A minibinder for a leucine-rich repeat protein of Bacteroides faecis

A tryptophan in a loop is the landmark of this site on the target, a leucine-rich repeat domain-containing protein from Bacteroides faecis, possibly represented here by just one domain. Near it lie a strand available for backbone pairing and a mix of nonpolar and charged side chains. Every structure and binding outcome described here comes from modeling the complex, and none is measured.

Target sequence: MIRYDRDNYEGVFGFAENEKETRDLIEQNWDIDGFIVYVNLEWSIPTNKLAKYIKSDIFPIIHNLEIEGILCFEDFDIIRKMENLVFINLRNTIIFDAKSKQFGSIPEAAFKSMNIVSVVLPESIRIIGRAAFECCKKLQSISFPKTVDSM

Starting binder: LEEIYEELLRALSRMPTPPEKERGRPYRRGDPEAEAFLASRRAQIAPAFARVLAVLDRLIEARRQQ

Structure prediction before any mutation:
């Protein structure tokens, strides 16, 4: 059960039971810094797409997103549709390019033209794709993993 | 290279998987119960994820040498 009261949003907050409840919870919480969508993707190859776990009708209302699991390059097309996304945490992800069968790259144009303010990159990244942060006019923070040095 | 890739697949297969109802869900920052769950989840995956990253580093390096 999910209840919203701006000053008394209590104990039933935290997790929705399904997609509809997820949408209702996000729409009822206006504090974008205080509410985060957490997604557990698969740890297998081939992997399921991000859209399996978060349906497209709530993409516009997601402001804070944390993902664990394997992301494919195609998932970044979905992420770019989250037009109001402010914060994304990818620390515990691995990014896979299904075309080249390789790992370790942030795809070309990954966050291009997004209104994103803060990005936490995956621990696994060695290469940042061309134009990954192009036209991110509100970007203030990028947290790199300790092992990345080729920027 | 094929051996390192198979090692990666085995390491990935050992990653903890949360219950289905825990996937794709919002939580409020500062909710003690949700924060405790997520902290526990991150701690649960950390050792297995470290093994995955070690194998992945070897795979990436081996492919660079081709």
């Amino acid at each position: 059960m999910i209840r919203y009261d701006r000053d008394n949003y209590e104990g039933v907050f935290g997790f929705a039971e399904n997609e509809k409840e997820t949408r209702d919870l996000i729409e009822q919480n206006w504090d974008i810094d205080g509410f985060i969508v957490y997604v557990n993707l698969e740890w297998s190859i081939p992997t399921n797409k991000l859209a399996k776990y978060i349906k497209s009708d709530i993409f516009p209302i997601i402001h804070n997103l944390e993902i664990e699991g394997i992301l494919c390059f195609e998932d970044f097309d979905i992420i770019r549709k989250m037009e109001n996304l402010v914060f994304i945490n990818l620390r515990n992800t691995i990014i896979f390019d299904a075309k080249s069968k390789q790992f370790g790259s942030i795809p070309e144009a990954a966050f291009k033209s997004m209104n994103i303010v803060s990005v936490v990159l995956p621990e696994s990244i060695r290469i940042i794709g061309r134009a990954a942060f192009e036209c991110c006019k509100k970007l203030q923070s990028i947290s790199f993993p300790k092992t990345v040095d080729s920027m | 290279l094929e051996e390192i890739y198979e090692e990666l697949l085995r390491a990935l297969s050992r990653m903890p998987t949360p219950p289905e109802k825990e996937r794709g869900r919002p939580y409020r920052r500062g909710d003690p119960e949700a924060e405790a769950f997520l902290a526990s989840r991150r701690a649960q995956i950390a050792p297995a994820f470290a093994r995955v990253l070690a194998v992945l580093d070897r795979l990436i390096e081996a492919r660079r040498q081709q």

The binder has 66 residues. Its first helix and the following loop meet that tryptophan, the target's W43. A short binder strand pairs with the target's I36 and Y38, and the second helix runs from the target's E66 and E68 to its F103. Each trial makes one swap in the parent, the best design so far, and is judged against it.

Trial 1 makes the strand swap Y27K, which is computed to be neutral. Lysine keeps the backbone hydrogen bond to the target's I36 but gives up the ring's contact with target Y38. The pose shifts, and binder R23 loses target E42 and Y53. Why these losses cost so little is unclear. The parent keeps tyrosine.

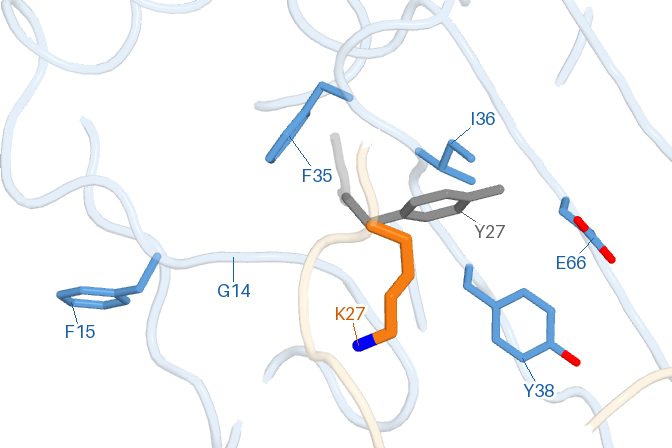
Y27K near target I36 and Y38, with the old side chain gray, the new one orange and target residues blue. In every panel, a dashed line is a polar contact in that particular model; the text counts only contacts that most of the models share.

Trial 2 tests R28V, and by the model the binder is about as likely to bind as before. Arginine and valine both rest against the target's F35, suggesting that this strand position needs no charge to make that contact. Arginine stays.

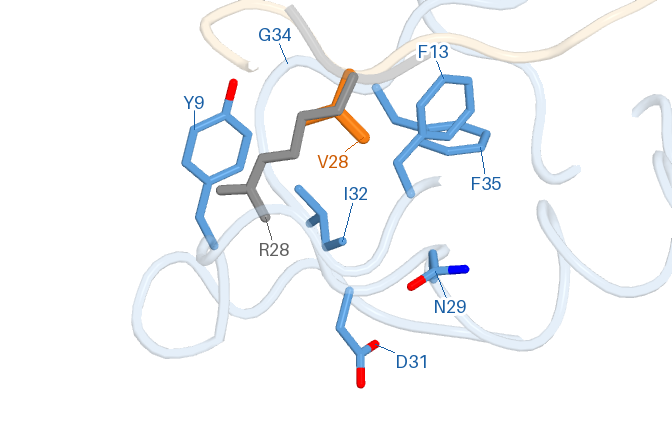
R28V beside target F35, N29 and F13.

In trial 3, P26I is computed to be favorable. Proline touches the target's F35, whereas isoleucine reaches both F35 and F13. A branched nonpolar side chain suits these aromatic rings, and isoleucine also fits strand geometry better, so both effects may contribute. In the preceding binder loop, R23 gains backbone pairing with target N40 while losing its hydrogen bond to target Y53. Binder E20 forms a salt bridge with target K52, though it also approaches the like-charged E42. This design becomes the parent.

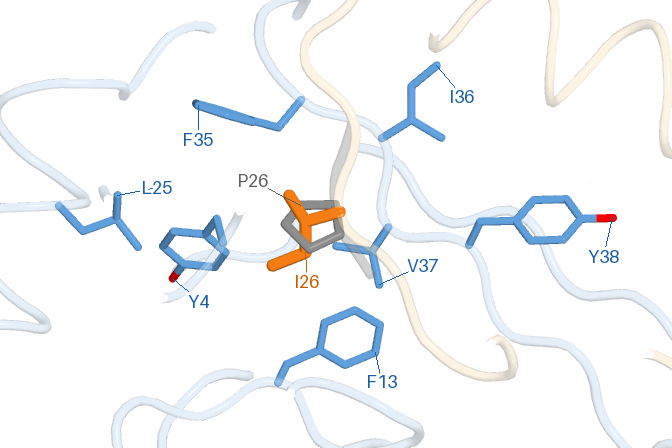
P26I among target F13, F35 and V37.

Trial 4 brings D57V to the second helix, with little change in the predicted likelihood of binding. Aspartate forms a salt bridge with the target's R126, which valine only grazes, and binder I60 loses R126 too. The charge pair seems dispensable, perhaps because water competes for it. The swap is not kept.

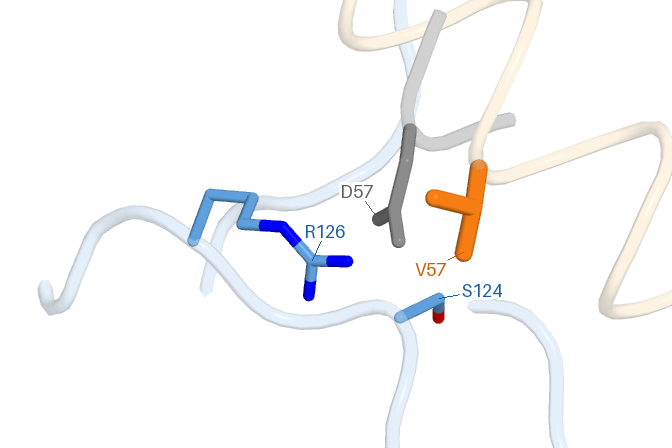
D57V facing target R126 and S124.

With L56N, trial 5 is computed to be neither favorable nor unfavorable. Leucine lies against the target's I94 and F103, while asparagine retains only I94. Farther away, binder E20 loses its salt bridge to target K52, and binder R23 and F37 gain contacts with target N40 and Y38, respectively. These changes may offset one another. Leucine remains.

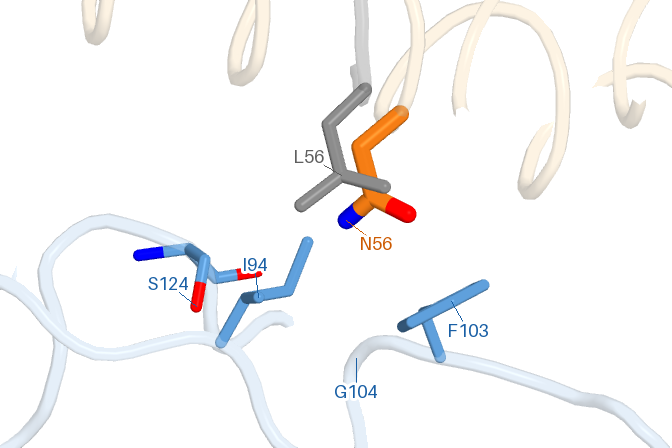
L56N near target I94 and F103.

Trial 6 tries F49L and leaves the design roughly as likely to bind, by the model. From the second helix, phenylalanine touches the target's W43, N92 and I94. The smaller leucine keeps W43 and N92, so the aromatic ring appears to offer no special advantage. The parent is unchanged.

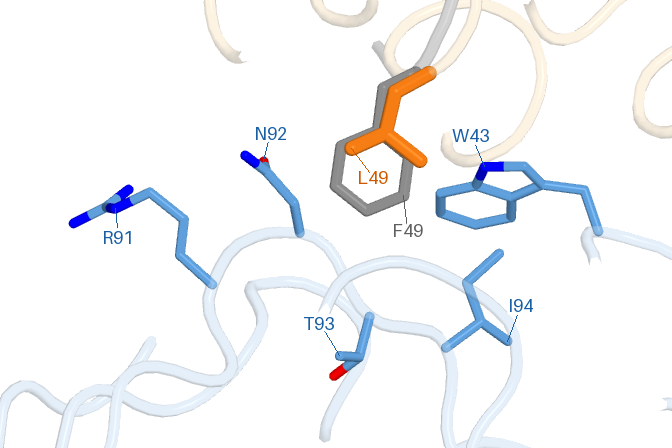
F49L beside target W43, N92 and I94.

Trial 7 reverses a charge with R42E, and the computed effect is neutral. Arginine in the second helix pairs with the target's E66. Glutamate instead forms a salt bridge with target R91 and a hydrogen bond with N92. With both acidic and basic groups nearby, either charge can apparently find a partner. Arginine is retained.

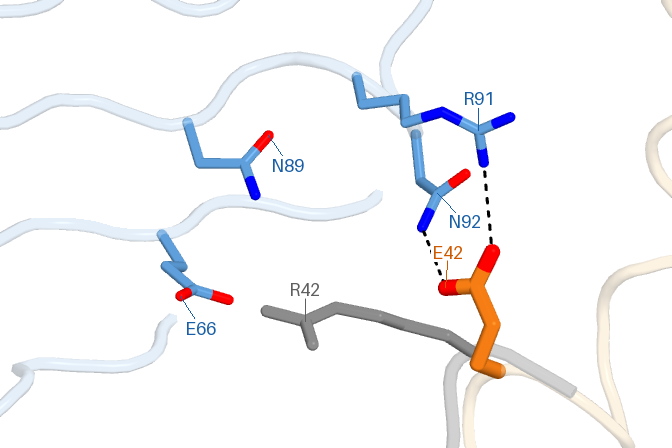
R42E near target E66, R91 and N92.

Trial 8 introduces L59A, which is computed to be unfavorable. Leucine, late in the second helix, leans on the target's F103, but alanine makes no lasting target contact. Binder L56 also loses target I94, and binder R63 loses its hydrogen bond to the backbone of target K101. Removing nonpolar bulk probably loosens this end of the helix, and the parent keeps leucine.

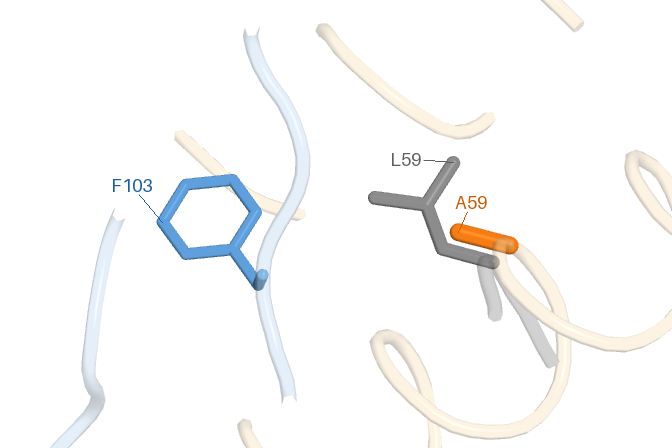
L59A opposite target F103.

The swap in trial 9 is L8K, and the model makes this design much less likely to bind. Both leucine and lysine touch the target's F103 from the first helix, so the contact itself survives. The likely problem is a charge placed in a nonpolar patch, where it is costly to strip of water. Binder R63 also trades the backbone of target K101 for a hydrogen bond to Q102. The swap is dropped.

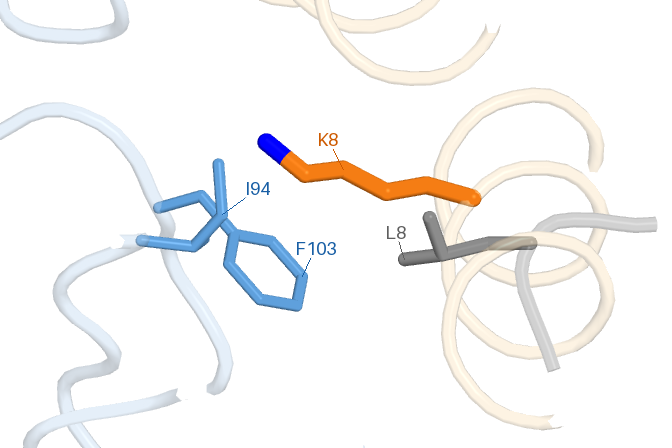
L8K near target F103 and I94.

Trial 10 makes F49R, and the result is more likely to bind, by the model. Phenylalanine's contacts with the target's W43, N92 and I94 give way to a polar network. Arginine forms a salt bridge with target E123 and hydrogen bonds with N92 and the backbone of R91. It also lies against R91, despite their shared positive charge. Its length and hydrogen-bond donors plausibly exploit partners that neither phenylalanine nor leucine can. Elsewhere, binder R23 gains a hydrogen bond to target N40. The new parent carries P26I+F49R.

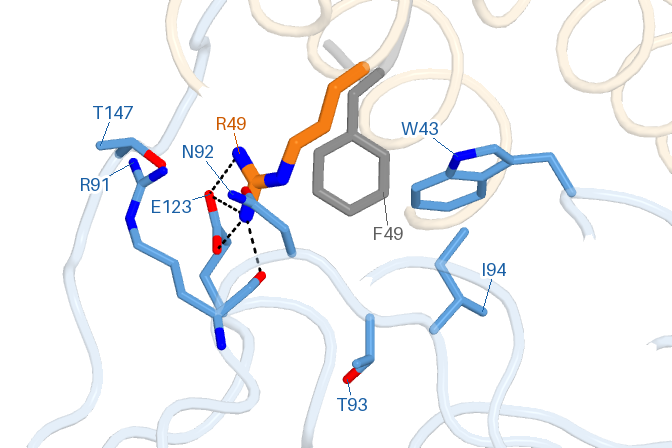
F49R among target R91, N92, E123 and W43.

Trial 11 restores the starting residue with I26P, a swap computed to be strongly unfavorable. The binder's isoleucine nestles among the target's F13, F35, V37 and the target's own I26, but proline keeps only F35. The pose shifts, binder E20 loses target K52 and Y53, and binder R23 loses its backbone pairing with target N40. As in trial 3, filling this nonpolar cluster seems to help seat the neighboring loop. Isoleucine stays.

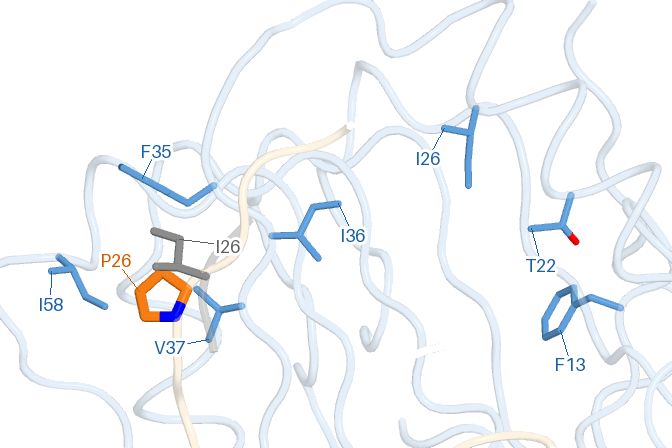
Binder swap I26P near target F13, I26, F35 and V37.

In trial 12, E22Y makes the binder less likely to bind, by the model. This loop glutamate only brushes the target's Y38, while the new residue hydrogen-bonds through its backbone to target N40. However, the pose moves, binder E20 parts from target K52 and Y53, and binder R23 loses a hydrogen bond to N40. The new bond apparently fails to compensate for a rearranged loop. Glutamate is kept.

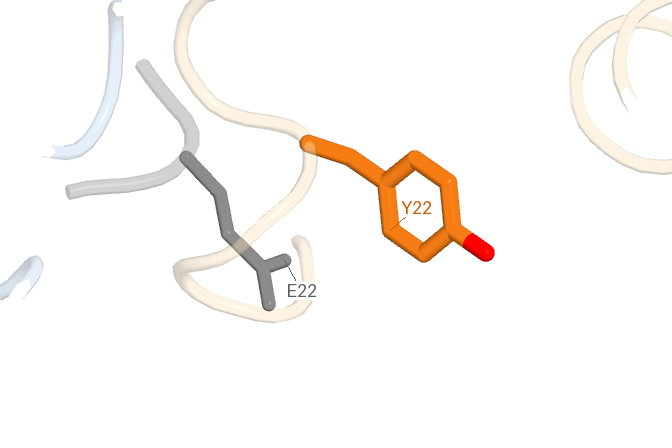
E22Y, with no target residue close enough to be drawn.

Trial 13 tests R49H, computed to be unfavorable by a wide margin. Histidine touches the target's W43 and N92 and hydrogen-bonds to the backbone of T93, but arginine's salt bridge to target E123 and hydrogen bonds to R91 and N92 disappear. Shorter and mostly uncharged, histidine probably cannot span that network, so polarity alone seems insufficient. The parent retains arginine.

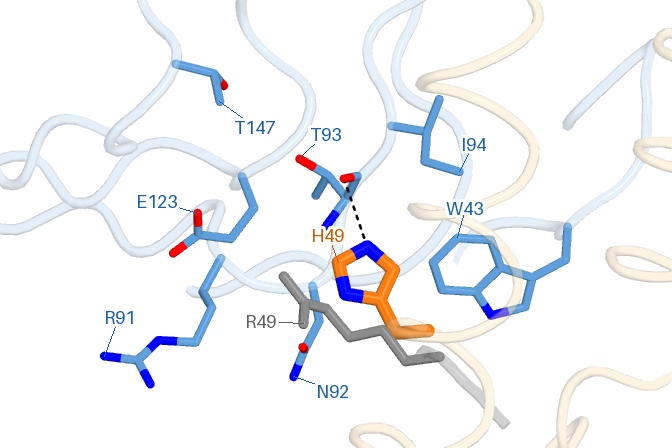
R49H among target W43, N92, T93 and E123.

With K21P in trial 14, the modeled likelihood of binding falls sharply. Neither residue holds a persistent contact with the target, yet the pose changes. Binder E20 loses target K52 and Y53, and binder R23 loses its hydrogen bond to the backbone of target L41. Proline restricts backbone angles and may force the loop out of shape. Lysine remains.

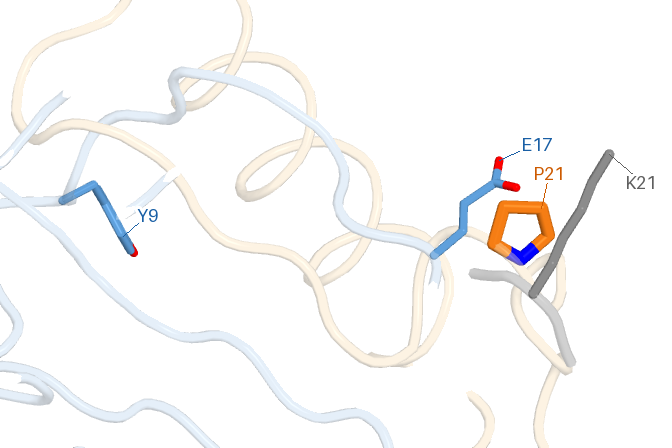
K21P, shown with target Y9 and E17.

Trial 15 makes E22L, and the design is far less likely to bind, by the model. Glutamate's faint contact with the target's Y38 becomes an equally faint one with F15. The pose shifts, binder E20 loses target K52 and Y53, and binder R23 loses backbone pairing with target N40. Since tyrosine also disturbs this loop, glutamate may support its conformation, though the direct contacts do not show how. It stays in the parent.

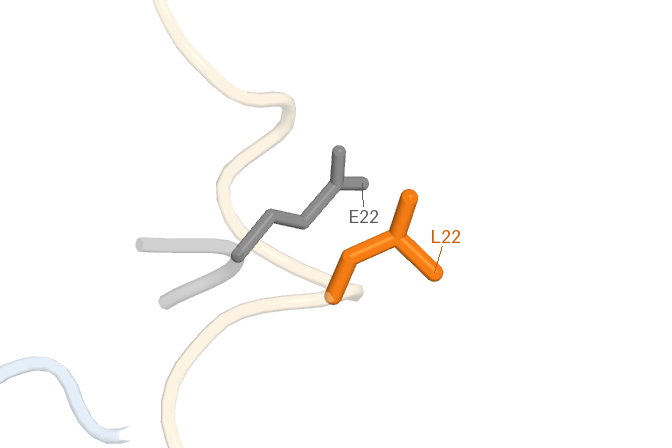
E22L, with the old binder laid onto the new pose and no target residue close enough to be drawn.

For trial 16, R23N is computed to be highly unfavorable. Arginine in the binder's loop forms a salt bridge with the target's E42 and hydrogen bonds with N40 and the backbone of L41. Asparagine still touches target N40 and Y53 and bonds to the N40 backbone, but it loses E42 and L41. Binder E20 also lets go of target K52 and Y53. Arginine's reach and charge seem to anchor the loop in this parent, and it is kept.

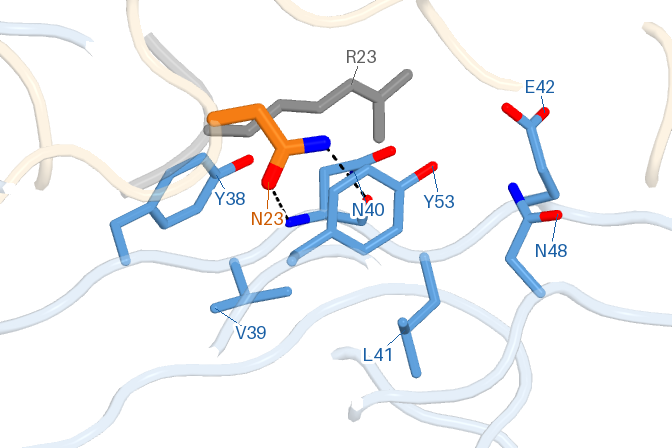
R23N near target N40, L41, E42 and Y53.

Trial 17 introduces L12A, which lowers the chance of binding, by the model. From the first helix, leucine meets the target's W43 and I70, whereas alanine reaches only W43. Several contacts shift elsewhere, including the loss of packing between binder R41 and target E68. The smaller side chain probably leaves the space beside the tryptophan underfilled. The swap is not carried forward.

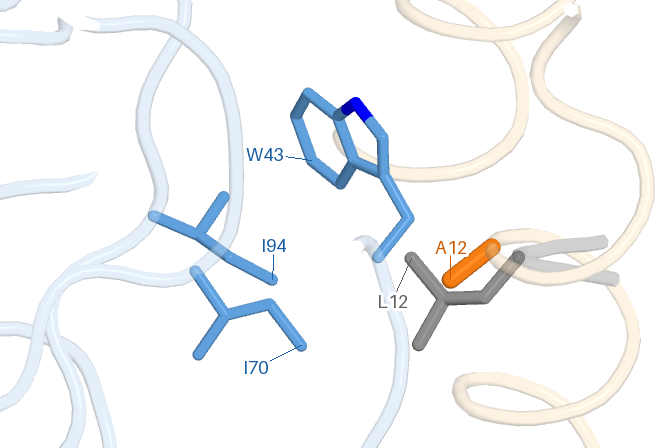
L12A beside target W43, I70 and I94.

The best design overall is P26I+F49R, from trial 10. By the model it is far more likely to bind than the starting binder, and its interface is predicted with confidence.

Final binder: LEEIYEELLRALSRMPTPPEKERGRIYRRGDPEAEAFLASRRAQIAPARARVLAVLDRLIEARRQQ

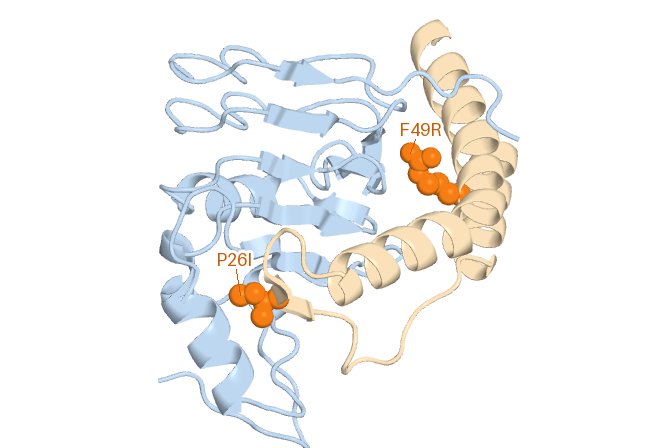
The whole final complex, with the target pale blue, the binder pale orange and the side chains that differ from the start as orange spheres.

The predictions favor a binder that pairs a strand with the target's I36 and Y38 and covers the nonpolar patches around it. Binder position 26 does best with isoleucine against target F13, I26, F35 and V37. Leucine suits binder position 12 beside target W43 and I70, and binder positions 8 and 59 beside target F103. Long, positive side chains are favored in two places: binder R23 at target N40, L41 and E42, and binder R49 at target R91, N92 and E123. Binder positions 27, 28, 42, 56 and 57 tolerate the swaps tried.

On the binder, the predictions advise against proline at 21 or 26, lysine at 8, alanine at 12 or 59, and shorter replacements for the arginines at 23 and 49. They also disfavor tyrosine or leucine in place of E22, a loop residue that appears to matter even though it scarcely meets the target.